# Mutating a nanobody against a DUF995 protein

The target was a DUF995 domain-containing protein from Alphaproteobacteria, and the sequence used may represent only one domain of it. Its binding site lay across several strands and their neighbouring loops, where aromatic side chains sat alongside polar and charged ones. The binder was a 119-residue nanobody. All structures and outcomes described here were predicted by a model, and none came from an experiment.

Target sequence: MHLRLAAAALFLALPAFAQDLATGDTLKAAIADKTVQGSMIESGAYTEFYAADGTIKGDGYTGTWAVEGDQMCFDYGEGANCWSVRLEGDTVTWVKDGKDDGTGTLIPGNVNNY

Starting nanobody sequence: QVKLQESGGGLVQPGESLTLSCAVSVRTFSLYSMGWYRQAPGKQREMVASISILGSTDYLDSVKGRFTVSRDNTKNTVKLQMNSLKPEDTAIYYCNADGVGVSGARDYWGQGTQVTVSS

Residues are numbered sequentially along each chain, without an antibody numbering scheme. In the starting model, the nanobody's CDR1 loop lay against target Y61 and Y76–E78, and CDR2 touched Y61. CDR3 reached across the target's aromatic residues to S43 and the acidic D97 and D101. Each mutant was built from the best design so far, called the incumbent, and compared with it.

## L31T and V100T

The first mutant combined L31T in CDR1 with V100T in CDR3, and its predicted affinity fell sharply. Both original side chains had rested against target Y61 and Y76. Threonine is shorter than leucine and replaces one of valine's methyl groups with a hydroxyl, so the pair probably offered these rings too little nonpolar surface. The model found no reliable pose, and neither mutation could be blamed individually. The starting design remained the incumbent.

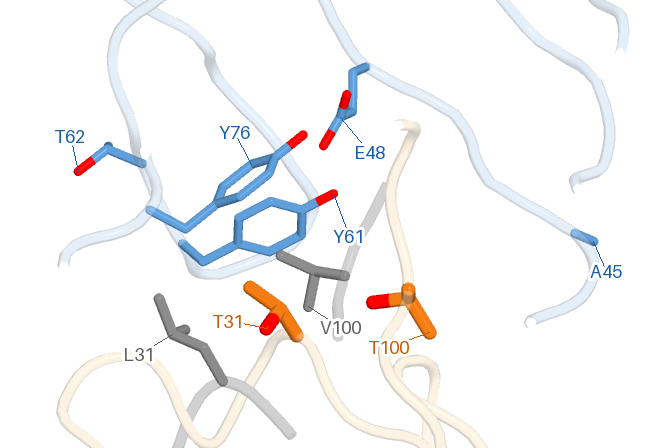
L31T and V100T are shown near target Y61 and Y76, with old side chains in gray, new ones in orange and target residues in blue. In every panel, a dashed line is a polar contact in that particular model; only those that persist from model to model count as bonds in the text.

## G104S

The CDR3 mutation G104S left predicted affinity about the same. The glycine backbone had formed a hydrogen bond with target S43, whereas the serine only grazed S43 and W83. Nearby, binder V102 gained a backbone hydrogen bond to target Y76, and binder A105 lost contact with target W83. These changes may have offset one another, and the mutation was not kept.

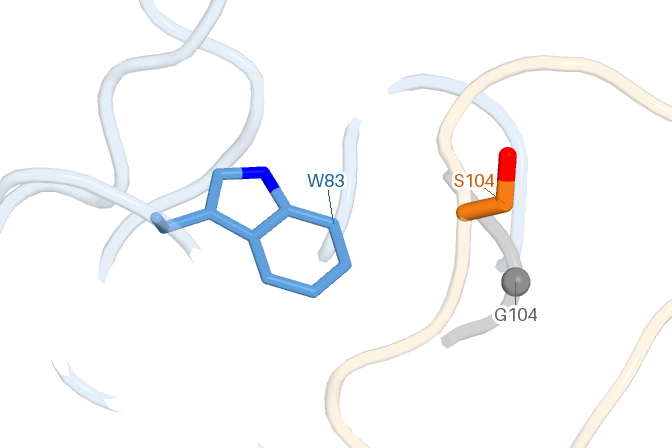
G104S is shown beside target W83, with the old binder overlaid on the new pose.

## V102P and G104L

With V102P and G104L together in CDR3, the mutant was inferior by the score. V102 had nestled among target M40, Y46, F74, W83 and W94, while the G104 backbone had bonded to target S43. Proline restricts the backbone and removes its amide hydrogen, and leucine adds bulk where there had been no side chain. Either could have disturbed the loop, but no dependable pose emerged to show how. The pair was discarded.

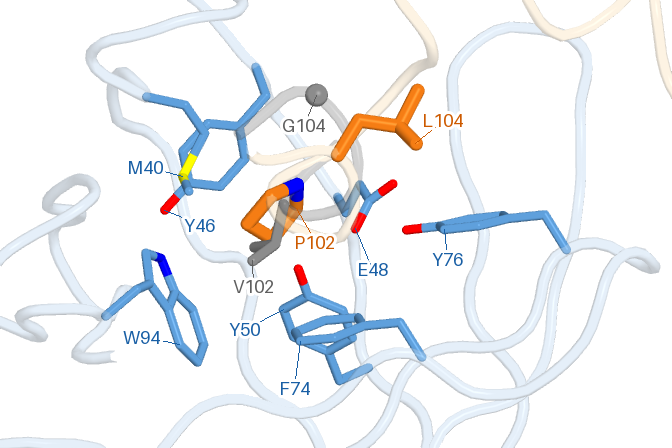
V102P and G104L are shown with target residues including M40, Y46, F74 and W94.

## G101K

Predicted affinity was far lower after G101K. This CDR3 glycine had lain in glancing contact with target M40, S43, Y46, E48, Y61 and Y76. A lysine might in principle pair with E48, but the mutant could not be placed with confidence. A plausible reading is that the loop passed too close to the target for a long side chain, or needed glycine's backbone freedom. G101 stayed.

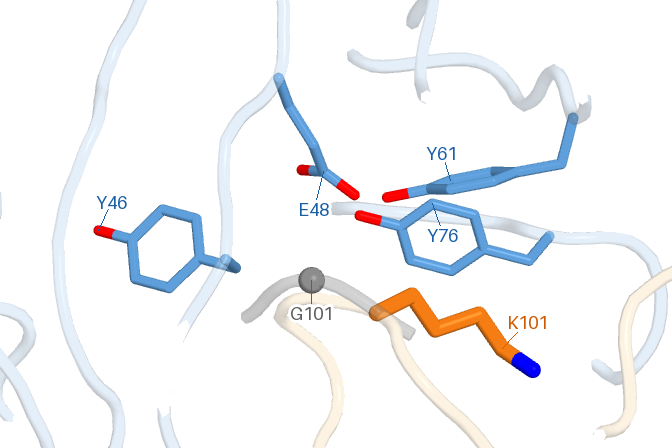
G101K is shown among target Y46, E48, Y61 and Y76.

## S103I

Introducing S103I into CDR3 lowered predicted affinity. The serine had sat against target Y76, and the isoleucine mutant yielded no trustworthy pose. Although a nonpolar group often suits an aromatic neighbour, isoleucine is larger and branches close to the backbone, so it may have crowded this part of the loop. It was rejected.

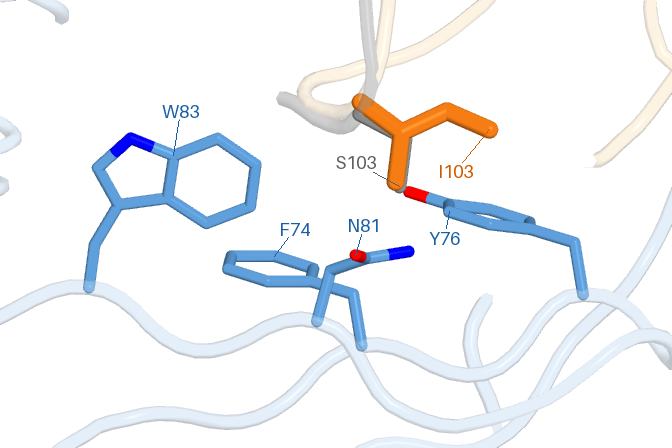
S103I is shown near target F74, Y76, N81 and W83.

## S103A

S103A, at the same position, was roughly level with the incumbent by the score. Alanine kept the contact with target Y76 and also met F74 and W83. Binder V102 gained a backbone hydrogen bond to Y76, and binder R106 met target E42, but binder D98, V100 and V102 lost packing against target S43, Y76 and W83, respectively. The two substitutions suggested that small size mattered more at position 103 than the hydroxyl did. Serine was retained.

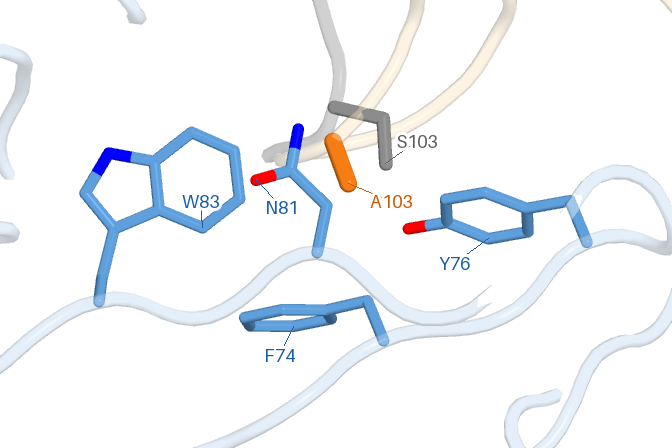
S103A is shown with target F74, Y76, N81 and W83 around it.

## D98V

Predicted affinity rose with the CDR3 mutation D98V. Aspartate and valine both lay against target S43, so the contacts alone did not explain the gain. However, the acidic target residue E42 was next to S43, and removing a negative charge may have eased repulsion or reduced the cost of shielding this position from water. The mutant became the incumbent.

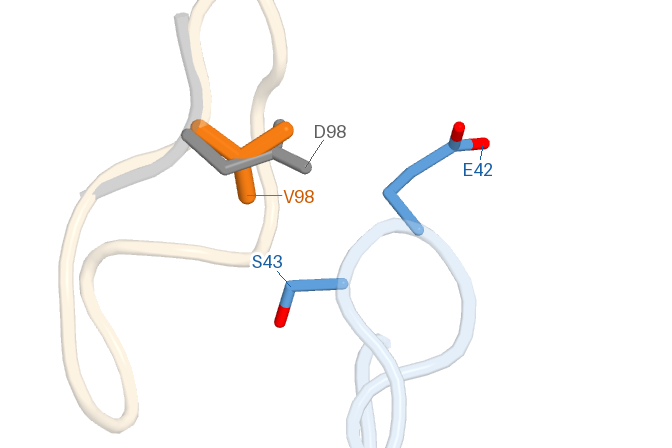
D98V is shown next to target E42 and S43.

## D107P

Adding D107P, further along CDR3, increased predicted affinity greatly. The aspartate had placed its negative charge close to that of target E42, whereas proline packed against the glutamate. Binder R106 also gained packing against target K96 and a hydrogen bond to its backbone. In CDR1, T28 lost its contact with target G77 and its side-chain bond to E78, and L31 left target Y76. Relief of charge repulsion, perhaps helped by a stiffer loop, seemed to outweigh those losses. The new incumbent carried D98V and D107P.

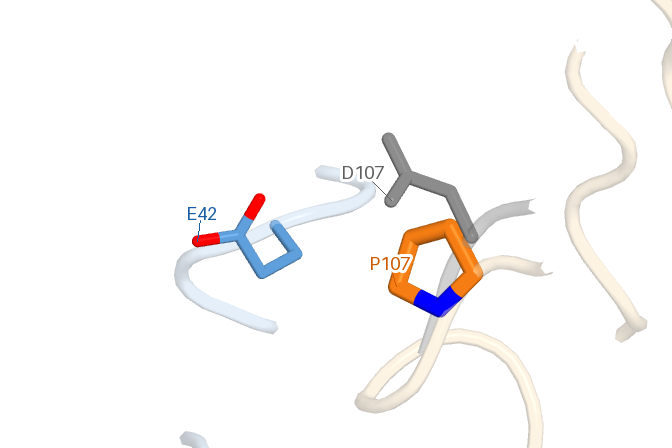
D107P is shown alongside target E42.

## V102W

The V102W mutant was markedly inferior by the score. In the incumbent, this CDR3 valine had contacted target Y46, F74, W83 and W94. Tryptophan kept these partners, reached M40 and formed hydrogen bonds with E48 and Y50. Yet binder S103 moved from target Y76 toward F74, N81 and W83, binder G104 lost its bond to target S43, and binder R27 stopped packing against target E78. The large ring apparently made its own contacts at the expense of its neighbours' fit, and it was not adopted.

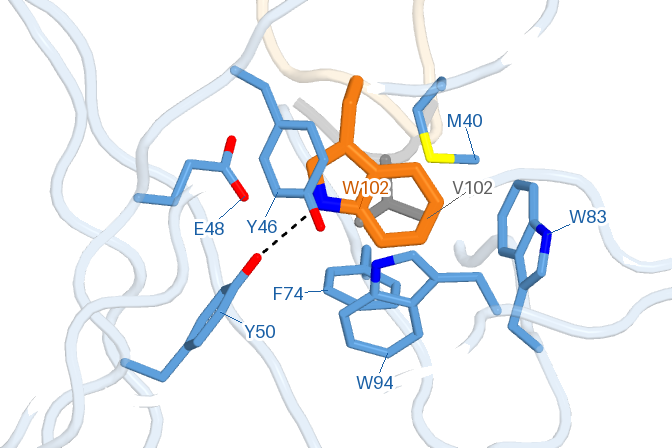
V102W is shown among target M40, Y46, E48, Y50, F74, W83 and W94.

## A105N

A105N in CDR3 was expected to hurt binding. Alanine had touched target W83 and D101. Asparagine gave up W83, lay against M40, E42 and D101, and bonded to the backbones of I41, E42 and D101, while its own backbone bonded to S43. Binder V102 and S103 gained some packing, but P107 lost its contact with target E42. The new hydrogen bonds may not have repaid the cost of burying a larger, polar group. Alanine was kept.

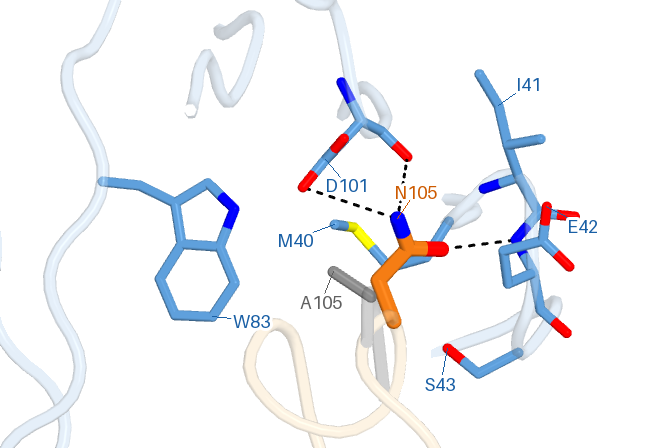
A105N is shown with target M40, I41, E42, S43, W83 and D101.

## V100W and G101Y

Pairing V100W with G101Y in CDR3 caused a steep fall in predicted affinity. V100 had rested on target Y61 and Y76, and G101 had skimmed the surface. The nanobody now took a different pose, with W100 against target Y76 and E78 and its backbone bonded to N81. Binder Y101 lay against target E42 and S43, forming a hydrogen bond with E42. The adjacent rings probably did not fit the original arrangement, although their effects could not be separated. Neither was carried forward.

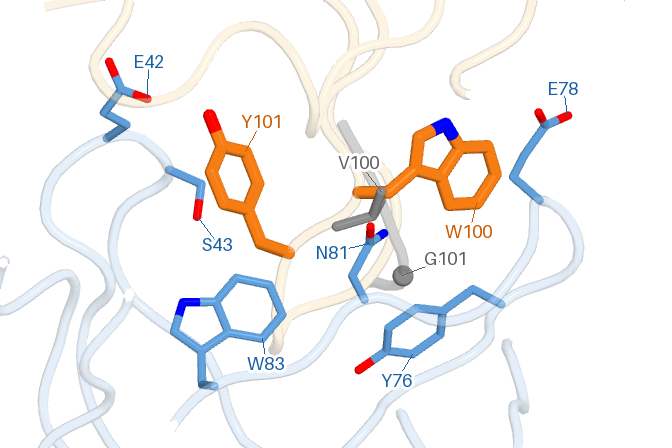
V100W and G101Y are shown near target E42, S43, Y76, E78 and N81, with the old binder overlaid on the new pose.

## A105I

With A105I, predicted affinity decreased substantially. Isoleucine preserved alanine's contacts with target W83 and D101 and added M40. Its neighbour in the binder, R106, lost its salt bridge to target D97 as well as its packing and hydrogen bond with K96. Since polar asparagine and nonpolar isoleucine had both fared poorly, extra bulk was the likelier shared problem. The incumbent was unchanged.

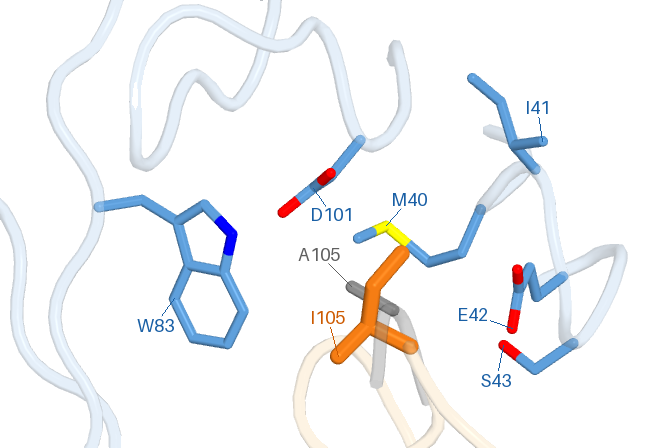
A105I is shown near target M40, W83 and D101.

## V100E

The single mutation V100E gave lower predicted affinity. Valine had contacted both target Y61 and Y76, but glutamate kept only Y61. In CDR1, L31 lost its contact with target Y61, while Y32 gained one with target E78. A charged side chain was probably a poor substitute for compact nonpolar packing against the tyrosines, so valine stayed.

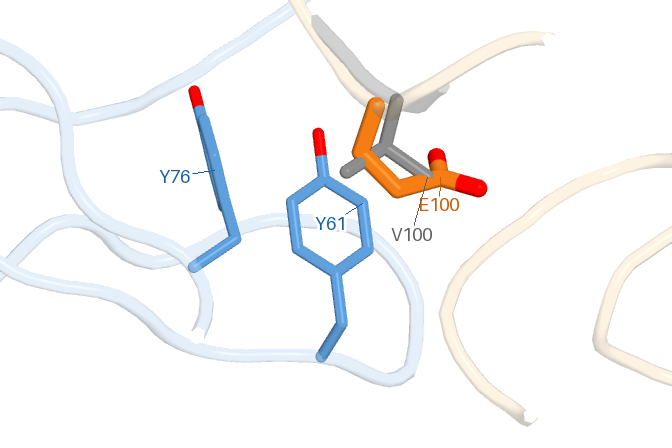
V100E is shown beside target Y61 and Y76.

## A105L

A105L was expected to hurt binding severely. Leucine lay against target S43 instead of alanine's partners, W83 and D101, and the pose shifted. Binder R27 and T28 lost their hold on target E78. R27 bonded instead to target D59 and N113, and binder V2 met target G60. This displacement supported the inference that position 105 had little spare room, and the mutant was set aside.

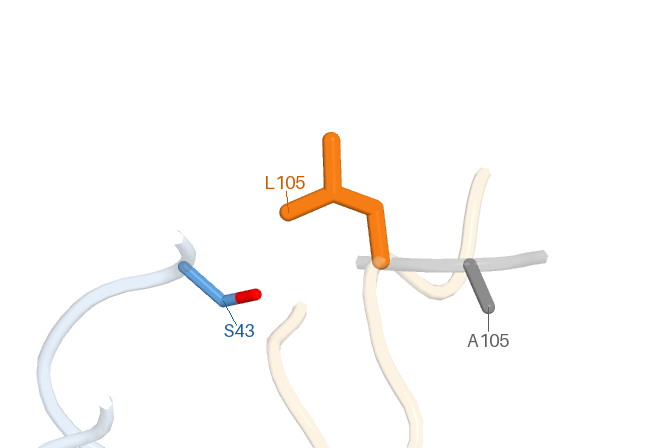
A105L is shown near target S43, with the old binder overlaid on the new pose.

## Y32N

In CDR1, Y32N reduced predicted affinity. The tyrosine had only brushed target E78, and asparagine made no consistent contact with the target. Binder T28 gained packing against target G77 and E78, and V102 against target M40, so the contacts did not account for the decline. The tyrosine may have supported the nanobody's own loops, and it was retained.

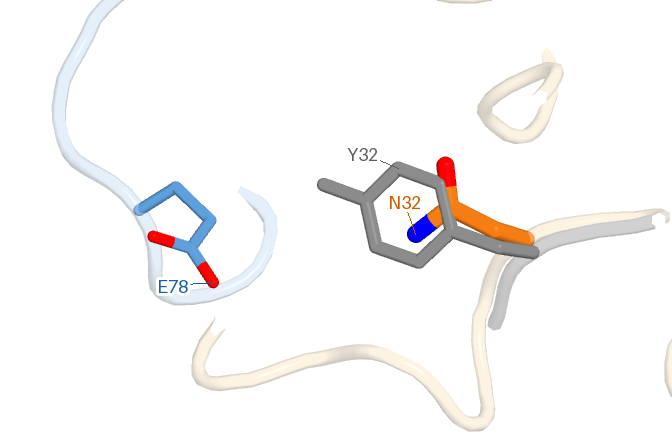
Y32N is shown near target E78.

## L31F and V102W

Combining L31F in CDR1 with V102W in CDR3 produced a mutant that was far inferior by the score. Phenylalanine met target Y61, as leucine had. Tryptophan again kept valine's aromatic partners, reached target M40 and bonded to Y50. The pose shifted, however, and binder S103, G104 and A105 lost their respective contacts with target Y76, S43 and W83. V102W alone had already caused a large predicted loss, which left the effect of L31F uncertain. Both were dropped.

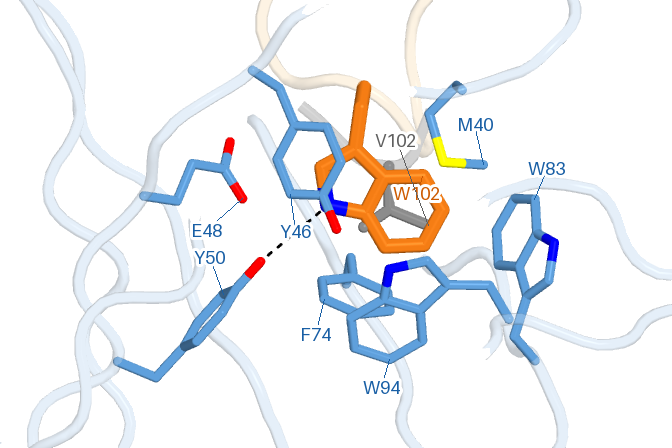
V102W is shown among target M40, Y46, Y50, F74, W83 and W94.

## L54S and G104S

L54S in CDR2 together with G104S in CDR3 raised predicted affinity. Position 54 had no persistent target contact before or after the change. S104 kept the backbone hydrogen bond to target S43 and added one through its side chain. Binder G101 and V102 gained backbone bonds to target Y61 and Y76, respectively, and V102 met target M40.

The hydroxyl may have helped seat CDR3, but G104S alone had been neutral in the starting design, and L54S was never tested separately. The gain therefore belonged to the pair in this background, and the mutant became the incumbent.

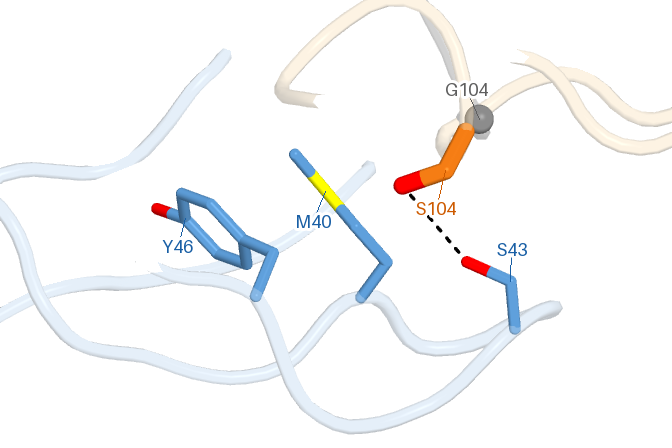
G104S is shown with target M40, S43 and Y46.

## The resulting design

The best design overall carried L54S, D98V, G104S and D107P. It was far superior to the start by the score, and its interface was modelled with confidence.

Final nanobody sequence: QVKLQESGGGLVQPGESLTLSCAVSVRTFSLYSMGWYRQAPGKQREMVASISISGSTDYLDSVKGRFTVSRDNTKNTVKLQMNSLKPEDTAIYYCNAVGVGVSSARPYWGQGTQVTVSS

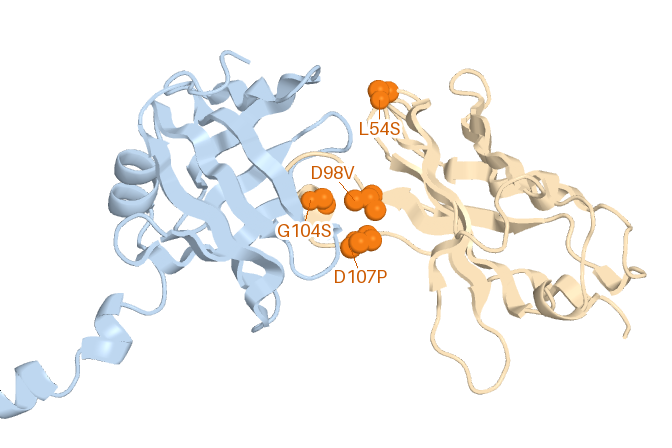
The whole final complex is shown with the target in pale blue, the binder in pale orange and the side chains that differ from the start as orange spheres.

## What this target wants from a binder

The predictions favored a compact CDR3 lying close to the target's aromatic surface. Binder V102 fitted among target M40, F74, W83 and W94, while binder V100 and L31 supplied nonpolar packing against target Y61 and Y76. The positions around V102 suited small residues: glycine at 101, serine or alanine at 103, glycine or serine at 104 beside target S43, and alanine at 105.

Polar contacts held the edges. The backbones of binder R27 and T28 bonded to target E78, and binder R106 formed salt bridges with target D97 and D101. Near target E42 and S43, the predictions preferred uncharged residues to aspartate, with valine at 98 and, most strongly, proline at 107. They also favored keeping binder Y32, despite its slight contact.

The changes to avoid were negative charge at binder positions 98, 100 and 107, and added bulk at 101, 102, 103 and 105. Larger side chains at 102 and 105 often made new contacts, yet predicted affinity fell as neighbouring residues lost theirs.